Point mutations in a minibinder against a Pseudozobellia thermophila protein

The starting design was a helical minibinder of 82 residues, modelled with its second and third helices against a helical surface of the target. The target was a phage integrase SAM-like domain-containing protein from Pseudozobellia thermophila, possibly just one domain of it. No binder was made or tested, and all structures and binding effects are predictions.

Target sequence: MHLSGNTLTDIVETKDHYVLLQRLGRNRSDIHQFMAKLSSYMGEPRTHGQFKRFNRLRQMAKDLVVSNEEIGSTVRHGHNEFYISGLYQKHLARFKSFAHEVSDYLGELKEG

Starting binder sequence: MEIIRRLIRRIERLKDKGKHKKARKLEYILDKIIEEMKEILIKLLNEEDDDEDKEIIREMIRELEELEEELWEIYKSFIFNT

Modelled complex:
């Protein structure tokens, strides 16, 4: 077996994976914060329509947690950096859309 | 990048004044601008062969990602009442 000793390349690749994994960790924390806010007294649905939105938003949050974990696994398996970046950017867009929908839902509940 | 930082501070001032609709609108616009700039820079990074120019592009992406995180923290504080 022939081992490559290009330490500078290894350090750079490890640092990029580390940064992305840190971002995934913060994102996972954010998802859970929104889930907690949604499940609090402020997020309690009062109508059938609100109940449907509440359940859909909870499912979106669960899907985002799964997506976050899948991207983390992809990073650890050493896939192409551009492929991983594409997955992460798509995931982040979905998360931001979810966050805006939660904000809109909570805002409508405040208006009563 | 200084223009983006000024816009972020503008969002903070609007939030402090209770102008939540304007703050969210500007936050949304700025978020889209940052997203578009990152997409362009990533494409240029893929096409660039020169290591020095690649590193310049990477640094620009890193700076944009730092600004994106800052903007996100502002948005989170708005939602979580901080």
């Amino acid at each position: 077996m022939h081992l490559s000793g290009n330490t500078l390349t290894d350090i750079v690749e490890t640092k990029d994976h580390y940064v992305l994994l840190q971002r995934l960790g913060r994102n996972r924390s954010d998802i859970h914060q929104f889930m907690a806010k949604l499940s609090s007294y402020m997020g309690e649905p009062r109508t059938h329509g609100q109940f449907k939105r509440f359940n859909r938003l909870r499912q979106m949050a669960k899907d985002l947690v799964v997506s976050n974990e899948e991207i983390g696994s992809t990073v650890r398996h050493g896939h192409n950096e551009f492929y991983i970046s594409g997955l992460y950017q798509k995931h982040l867009a979905r998360f931001k859309s979810f966050a805006h929908e939660v904000s809109d839902y909570l805002g409508e509940l405040k208006e009563g | 990048m200084e223009i983006i930082r000024r816009l972020i501070r503008r969002i903070e001032r609007l939030k402090d004044k209770g102008k939540h609709k304007k703050a969210r609108k500007l936050e949304y616009i700025l978020d889209k601008i940052i997203e578009e700039m990152k997409e362009i820079l990533i494409k240029l990074l893929n096409e660039e062969d020169d290591d020095e120019d690649k590193e310049i592009i990477r640094e620009m992406i890193r700076e944009l990602e730092e600004l994106e995180e800052e903007l996100w923290e502002i948005y989170k504080s708005f939602i979580f009442n901080t």

On the binder's third helix, Trp72, Tyr75, Ile79 and Phe80 covered a patch that included target Phe34, Phe95, Ala99 and His100, while Glu65, Glu68, Glu69 and Lys76 formed salt bridges. The second helix contacted the target through Arg24, Asp31 and Asn46. Each subsequent design added one mutation to the running best, initially the starting design.

Design 1. Binder arginine 24, on the second helix and salt-bridged to target Asp104, was mutated to tyrosine. With tyrosine present, the binder's hold was predicted to stay about the same, and the mutation was not kept. Tyr24 only grazed target His100, while binder Tyr75 gained a hydrogen bond to target Ser103. The salt bridge appeared dispensable.

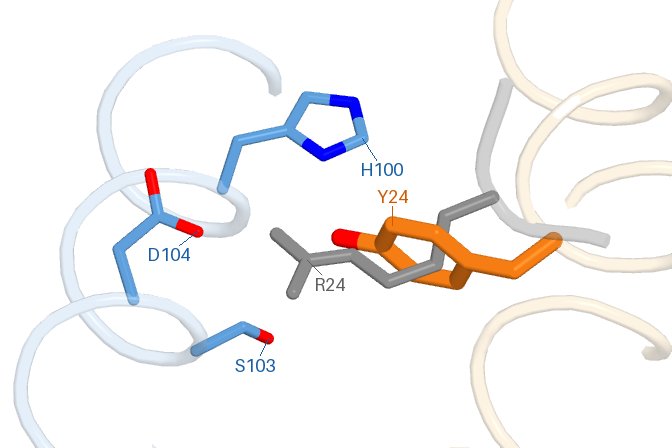
Arginine 24 to tyrosine near target His100, Ser103 and Asp104, with the old side chain gray, the new one orange and target residues blue. In every panel, a dashed line is a polar contact in that particular model; some don't hold up in repeat predictions, and the text doesn't count them.

Design 2. Binder phenylalanine 80, which lay against target Gln33, Phe34 and Lys37 at the end of the third helix, was mutated to valine. The variant's predicted affinity sank below the running best, so it was dropped. No reliable binding arrangement emerged. Valine was probably too short to cover the surface that the ring had occupied.

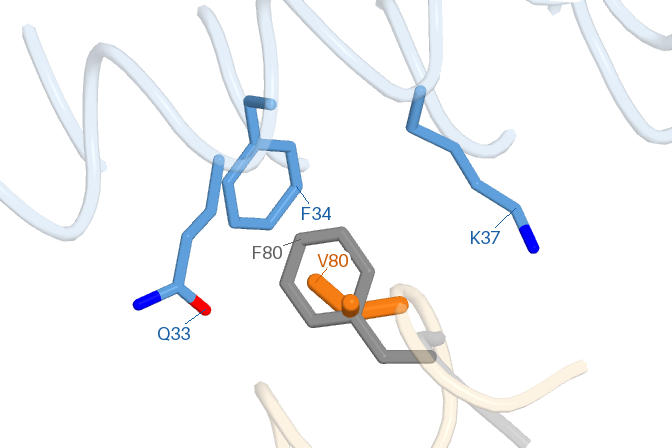
Phenylalanine 80 to valine, with target Gln33, Phe34 and Lys37.

Design 3. Binder tryptophan 72 was mutated to tyrosine. The tryptophan had hydrogen-bonded to target Asp30 and rested against Phe34, Phe95, Lys96 and Ala99. Binding was predicted to be essentially unchanged, and the running best stood. Tyr72 hydrogen-bonded to target Asn27 and Asp30 and contacted Leu92, Phe95 and Lys96. The binder shifted, gaining hydrogen bonds to target Ser85 but losing other contacts, and these changes may have cancelled out.

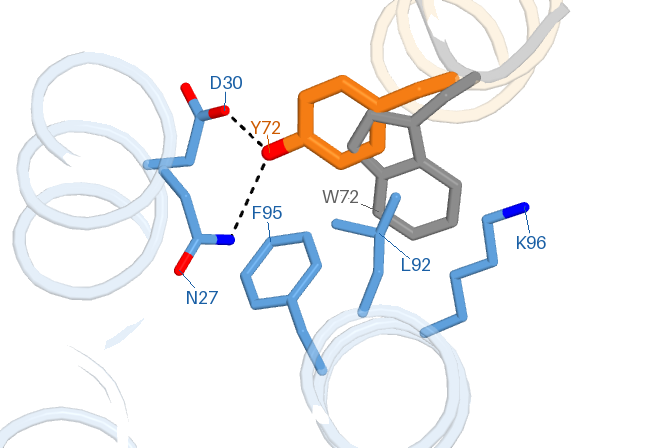
Tryptophan 72 to tyrosine, with the old binder overlaid on the new pose and target Asn27, Asp30, Leu92, Phe95 and Lys96.

Design 4. Binder phenylalanine 80, in contact with target Gln33, Phe34 and Lys37, was mutated to methionine. This was expected to leave affinity roughly intact, and it was not adopted. Met80 kept the same partners and added a backbone hydrogen bond to Lys37, although binder Lys76 sat less closely against target Asp30. A long nonpolar side chain could apparently substitute for the ring.

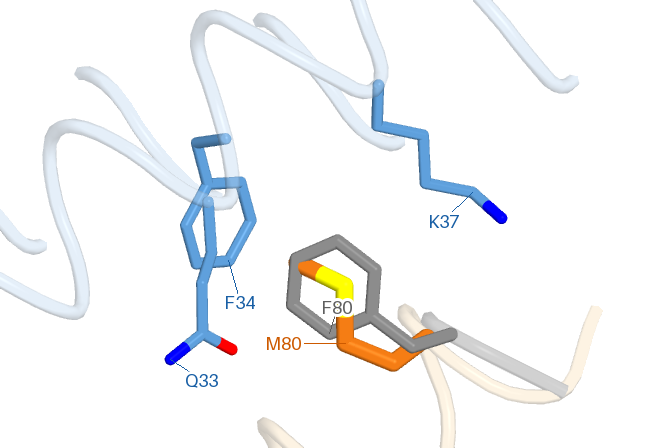
Phenylalanine 80 to methionine, with target Gln33, Phe34 and Lys37.

Design 5. Binder lysine 76, which lay against target Asp30 and formed a salt bridge with it, was mutated to valine. Against the target, this made for a worse predicted binder, which was discarded. The complex could not be modelled with confidence. Valine lacks the charge and reach to pair with Asp30, and it suits a helix less well, so either could have contributed.

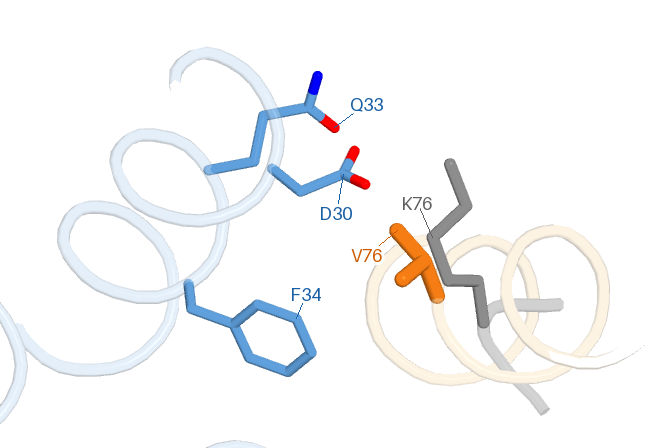
Lysine 76 to valine, with target Asp30, Gln33 and Phe34.

Design 6. Binder tryptophan 72, hydrogen-bonded to target Asp30 and seated among Phe34, Phe95, Lys96 and Ala99, was mutated to phenylalanine. The prediction was a better binder, and it became the running best. Phe72 contacted target Phe34 and Phe95, and binder Lys76 now also reached Phe34. The hydrogen bond was evidently unnecessary. A compact ring with no polar group may have suited this aromatic patch better than tryptophan or tyrosine.

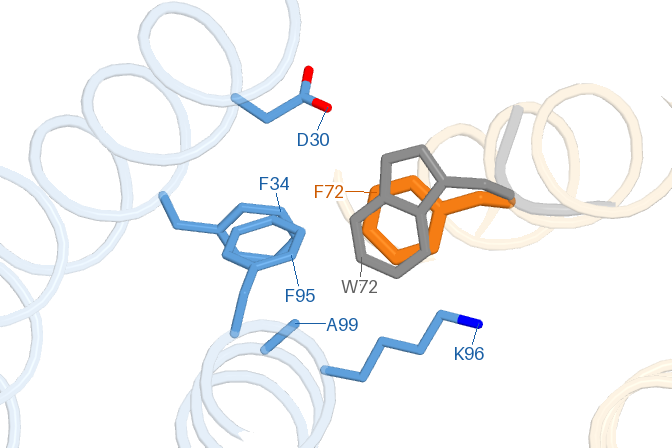
Tryptophan 72 to phenylalanine, with target Asp30, Phe34, Phe95, Lys96 and Ala99.

Design 7. Binder isoleucine 42, a second-helix residue with no persistent target contact, was mutated to valine. With valine present, the binder's hold was predicted to loosen, and isoleucine was retained. Val42 only brushed target Phe82, so the contacts did not explain the loss. The larger side chain may have helped support the binder's own helices.

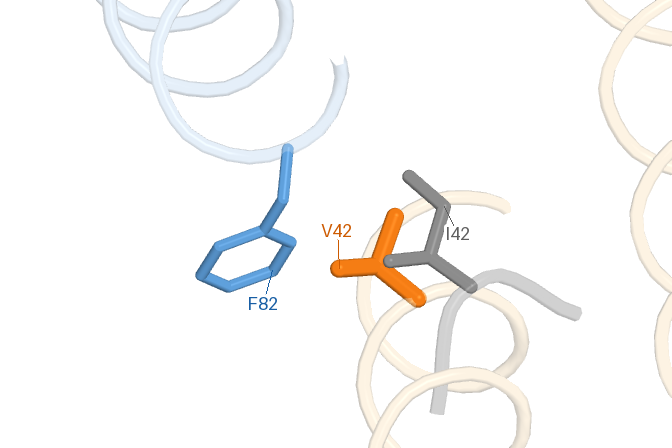
Isoleucine 42 to valine, with target Phe82.

Design 8. Binder phenylalanine 80, still against target Gln33, Phe34 and Lys37, was mutated to lysine. Predicted affinity fell far below the running best, and the design was rejected. No dependable pose was found. Lysine is about as long as the tolerated methionine, so the likely problem was its positive charge beside target Lys37 and the nonpolar Phe34.

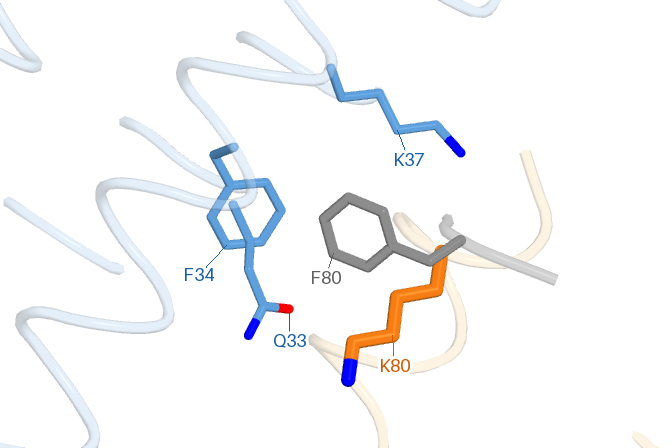
Phenylalanine 80 to lysine, with target Gln33, Phe34 and Lys37.

Design 9. Binder glutamate 65 was mutated to phenylalanine. The glutamate had lain along target Arg23, forming a salt bridge with it and a hydrogen bond with Gln89. Computed binding was greatly weakened relative to the running best, so the mutation was dropped. The binder's placement became uncertain, plausibly because a nonpolar ring could replace neither polar interaction.

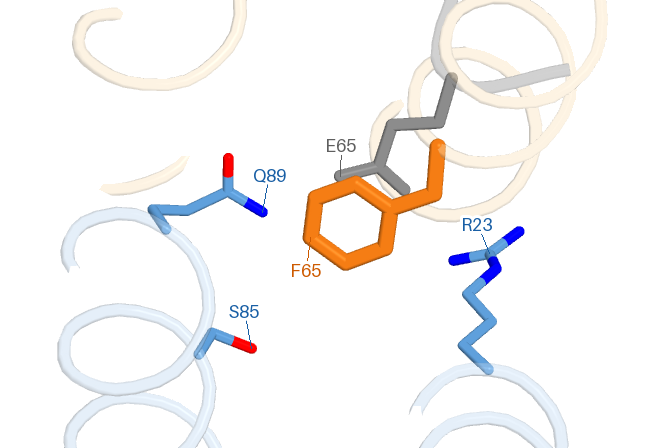
Glutamate 65 to phenylalanine, with target Arg23, Ser85 and Gln89.

Design 10. Binder arginine 24, which by now had no lasting target contact, was mutated to leucine. This was expected to raise affinity, and it joined Phe72 in the running best. Leu24 made no stable contact either, but binder Glu35, Lys38 and Glu39 newly engaged target Gln89. The benefit seemed indirect, perhaps a resettling of the second helix that tyrosine had not produced in the starting design.

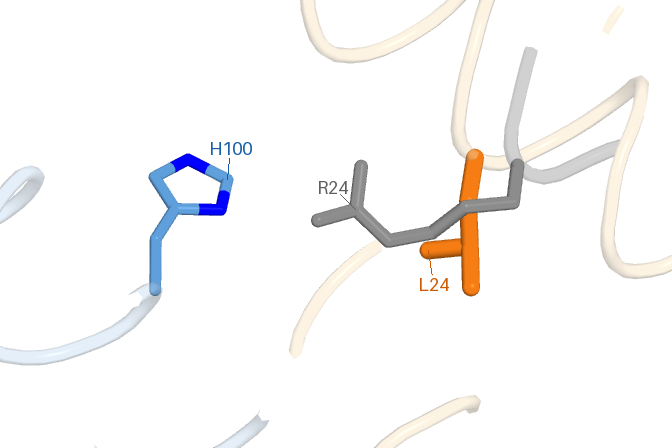
Arginine 24 to leucine, with target His100.

Design 11. Binder glutamate 65, resting against target Arg23 and salt-bridged to it, was mutated to leucine. This made for a much worse predicted binder and was not kept. The model gave no trustworthy arrangement of the pair. Since leucine and phenylalanine both fared badly, loss of the negative charge was a likelier cause than bulk alone.

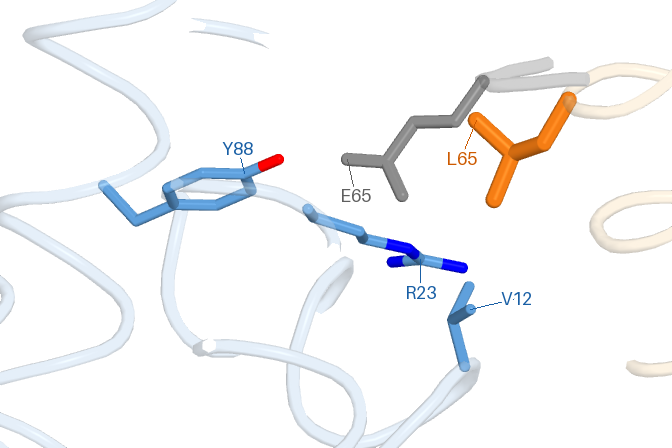
Glutamate 65 to leucine, with target Val12, Arg23 and Tyr88.

Design 12. Binder isoleucine 42, which now contacted target Phe82 and Ser85, was mutated to asparagine. The prediction was a far worse binder, and the running best stood. Asn42 had no consistent partner, and the Gln89 contacts of binder Glu35, Lys38 and Glu39 disappeared. Together with the valine result, this suggested that the position needed both size and nonpolar character.

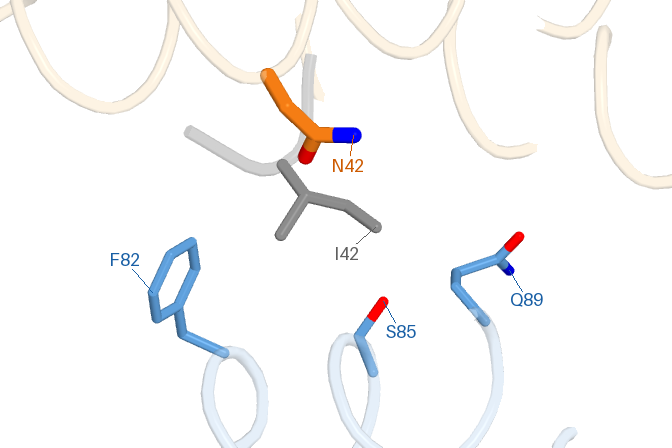
Isoleucine 42 to asparagine, with target Phe82, Ser85 and Gln89.

Design 13. Binder glutamate 27, on the second helix and in marginal contact with target His100, was mutated to histidine. With histidine present, the hold was predicted to loosen, and the design was set aside. His27 likewise only grazed His100. Binder Glu65 gained a hydrogen bond to target Gln89, but Glu35, Lys38 and Glu39 lost their contacts there, suggesting a less favorable seating of the helix.

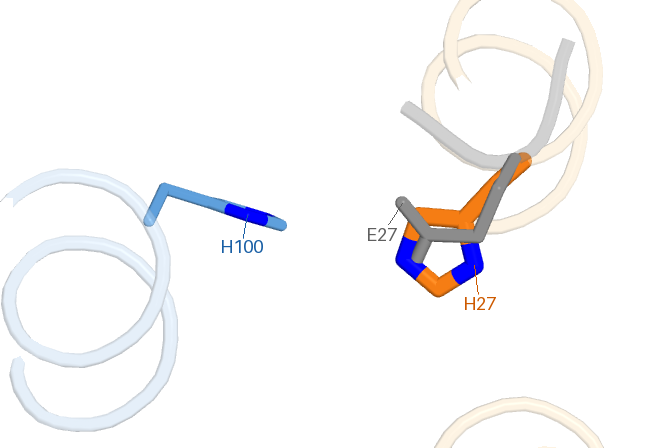
Glutamate 27 to histidine, with target His100.

Design 14. Binder leucine 45, which lay against target Glu81 from the second helix, was mutated to glutamine. Predicted affinity dropped below the running best, so leucine stayed. Gln45 made no sustained contact, and binder Glu35, Lys38 and Glu39 again lost target Gln89. A new salt bridge between binder Arg58 and target Asp16 apparently did not make up for the lost nonpolar side chain.

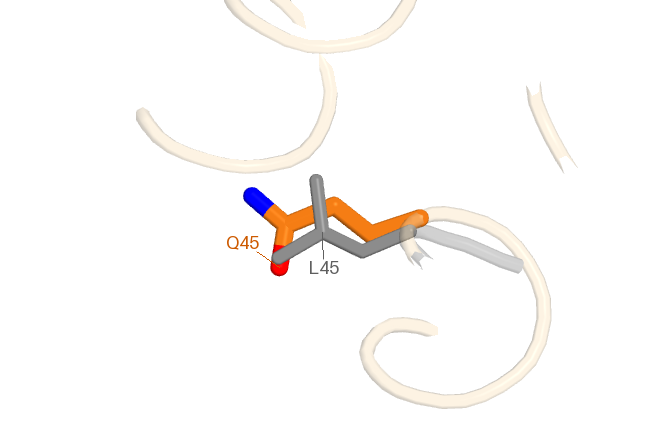
Leucine 45 to glutamine, with the old binder overlaid on the new pose and no target residue near enough to draw.

Design 15. Binder tyrosine 75 was mutated to phenylalanine. The tyrosine had contacted target Phe34 and His100 and hydrogen-bonded to the backbone of Ala99. Computed binding improved, and the mutation was carried forward with Leu24 and Phe72. Phe75 nestled against target Phe34, Ala99, His100 and Ser103. Binder Glu27 and Asp31 closed on His100, although some contacts with target Lys96 and Gln89 were lost. Removing the hydroxyl probably let the ring fit more closely.

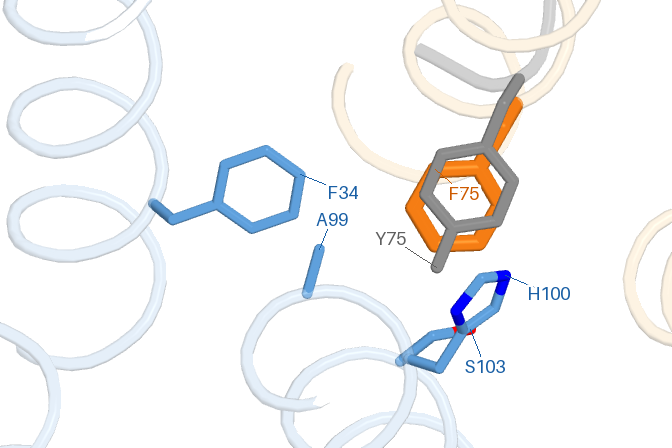
Tyrosine 75 to phenylalanine, with target Phe34, Ala99, His100 and Ser103.

Design 16. Binder asparagine 46, which rested against target Phe82, was mutated to glycine. Affinity was expected to remain about the same, and the mutation was not retained. Gly46 scarcely reached Phe82, while binder Glu65 gained a hydrogen bond to target Gln89. The asparagine side chain seemed to contribute little.

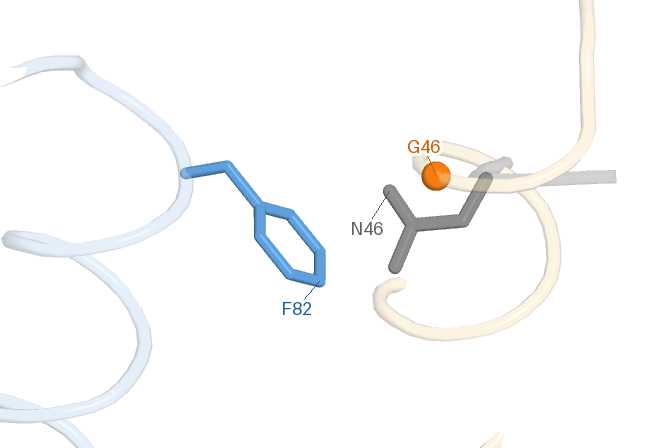
Asparagine 46 to glycine, with target Phe82.

Design 17. Binder isoleucine 79, which contacted target Phe34 and Ser103 and made a backbone hydrogen bond to Lys37, was mutated to valine. This made for an essentially unchanged predicted binder, and the running best stood. Val79 kept only the Phe34 contact, and binder Glu65 again hydrogen-bonded to target Gln89. Covering Phe34 may have been this position's main role.

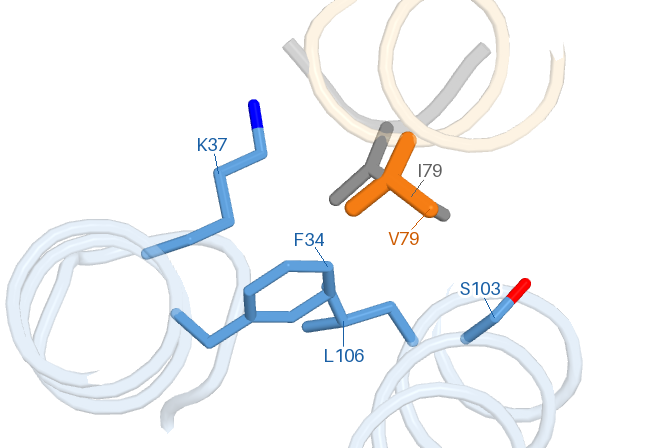
Isoleucine 79 to valine, with target Phe34, Lys37, Ser103 and Leu106.

Design 18. Binder lysine 38, hydrogen-bonded from the second helix to target Gln89, was mutated to leucine. The prediction was a much worse binder, which was rejected. Leu38 only skimmed Gln89. New contacts formed elsewhere, between binder Glu35, Ile42 and Arg58 and target Ala93, Phe82 and Glu81, respectively. They apparently could not replace a long polar side chain facing Gln89.

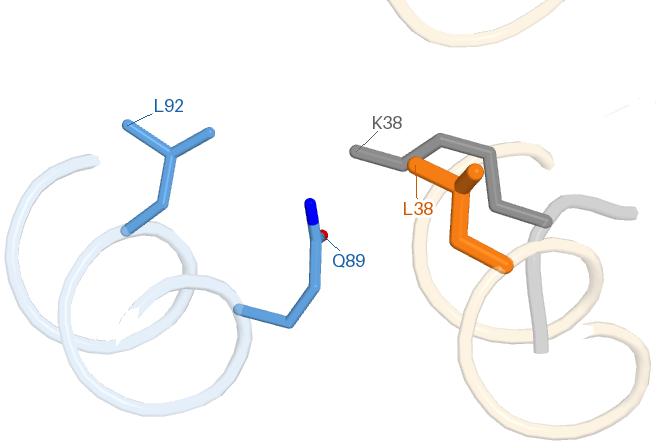
Lysine 38 to leucine, with target Gln89 and Leu92.

The best design overall was design 15, which combined arginine 24 to leucine, tryptophan 72 to phenylalanine and tyrosine 75 to phenylalanine. It was predicted to bind far better than the starting design, and its interface was modelled with confidence.

Final binder sequence: MEIIRRLIRRIERLKDKGKHKKALKLEYILDKIIEEMKEILIKLLNEEDDDEDKEIIREMIRELEELEEELFEIFKSFIFNT

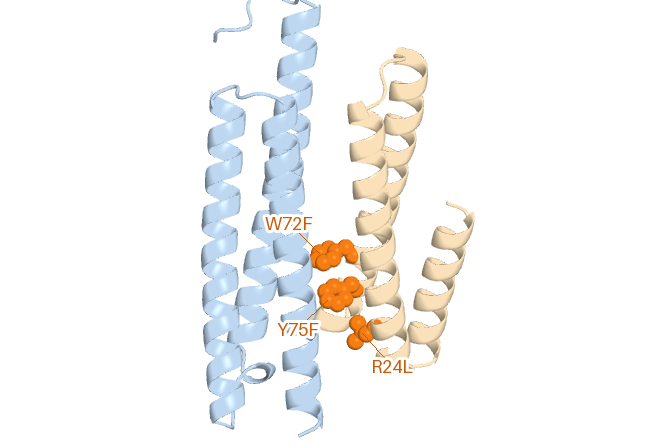
The final complex, with the target pale blue, the binder pale orange and side chains that differ from the start as orange spheres.

The predictions favored a nonpolar core on the binder's third helix, centered on target Phe34 and extending to Phe95, Ala99 and His100. Phenylalanine suited binder positions 72 and 75 better than rings bearing hydrogen-bonding groups. Position 80 needed a large nonpolar side chain, with phenylalanine or methionine preferred over valine or lysine, whereas position 79 accepted isoleucine or valine.

Around that core, the predictions favored keeping polar partners: binder Glu65 for target Arg23, Lys76 for Asp30, Lys38 for Gln89 and Glu27 for His100. Binder Asp31 and Glu68 also paired with target Lys96, and Glu69 with Arg26, but these were never varied. On the second helix, isoleucine was favored at 42 and leucine at both 45 and 24, the last without direct contact, while position 46 tolerated glycine. The changes to avoid were nonpolar replacements at 38, 65 or 76, a short or positively charged side chain at 80, a smaller or polar one at 42, glutamine at 45 and histidine at 27.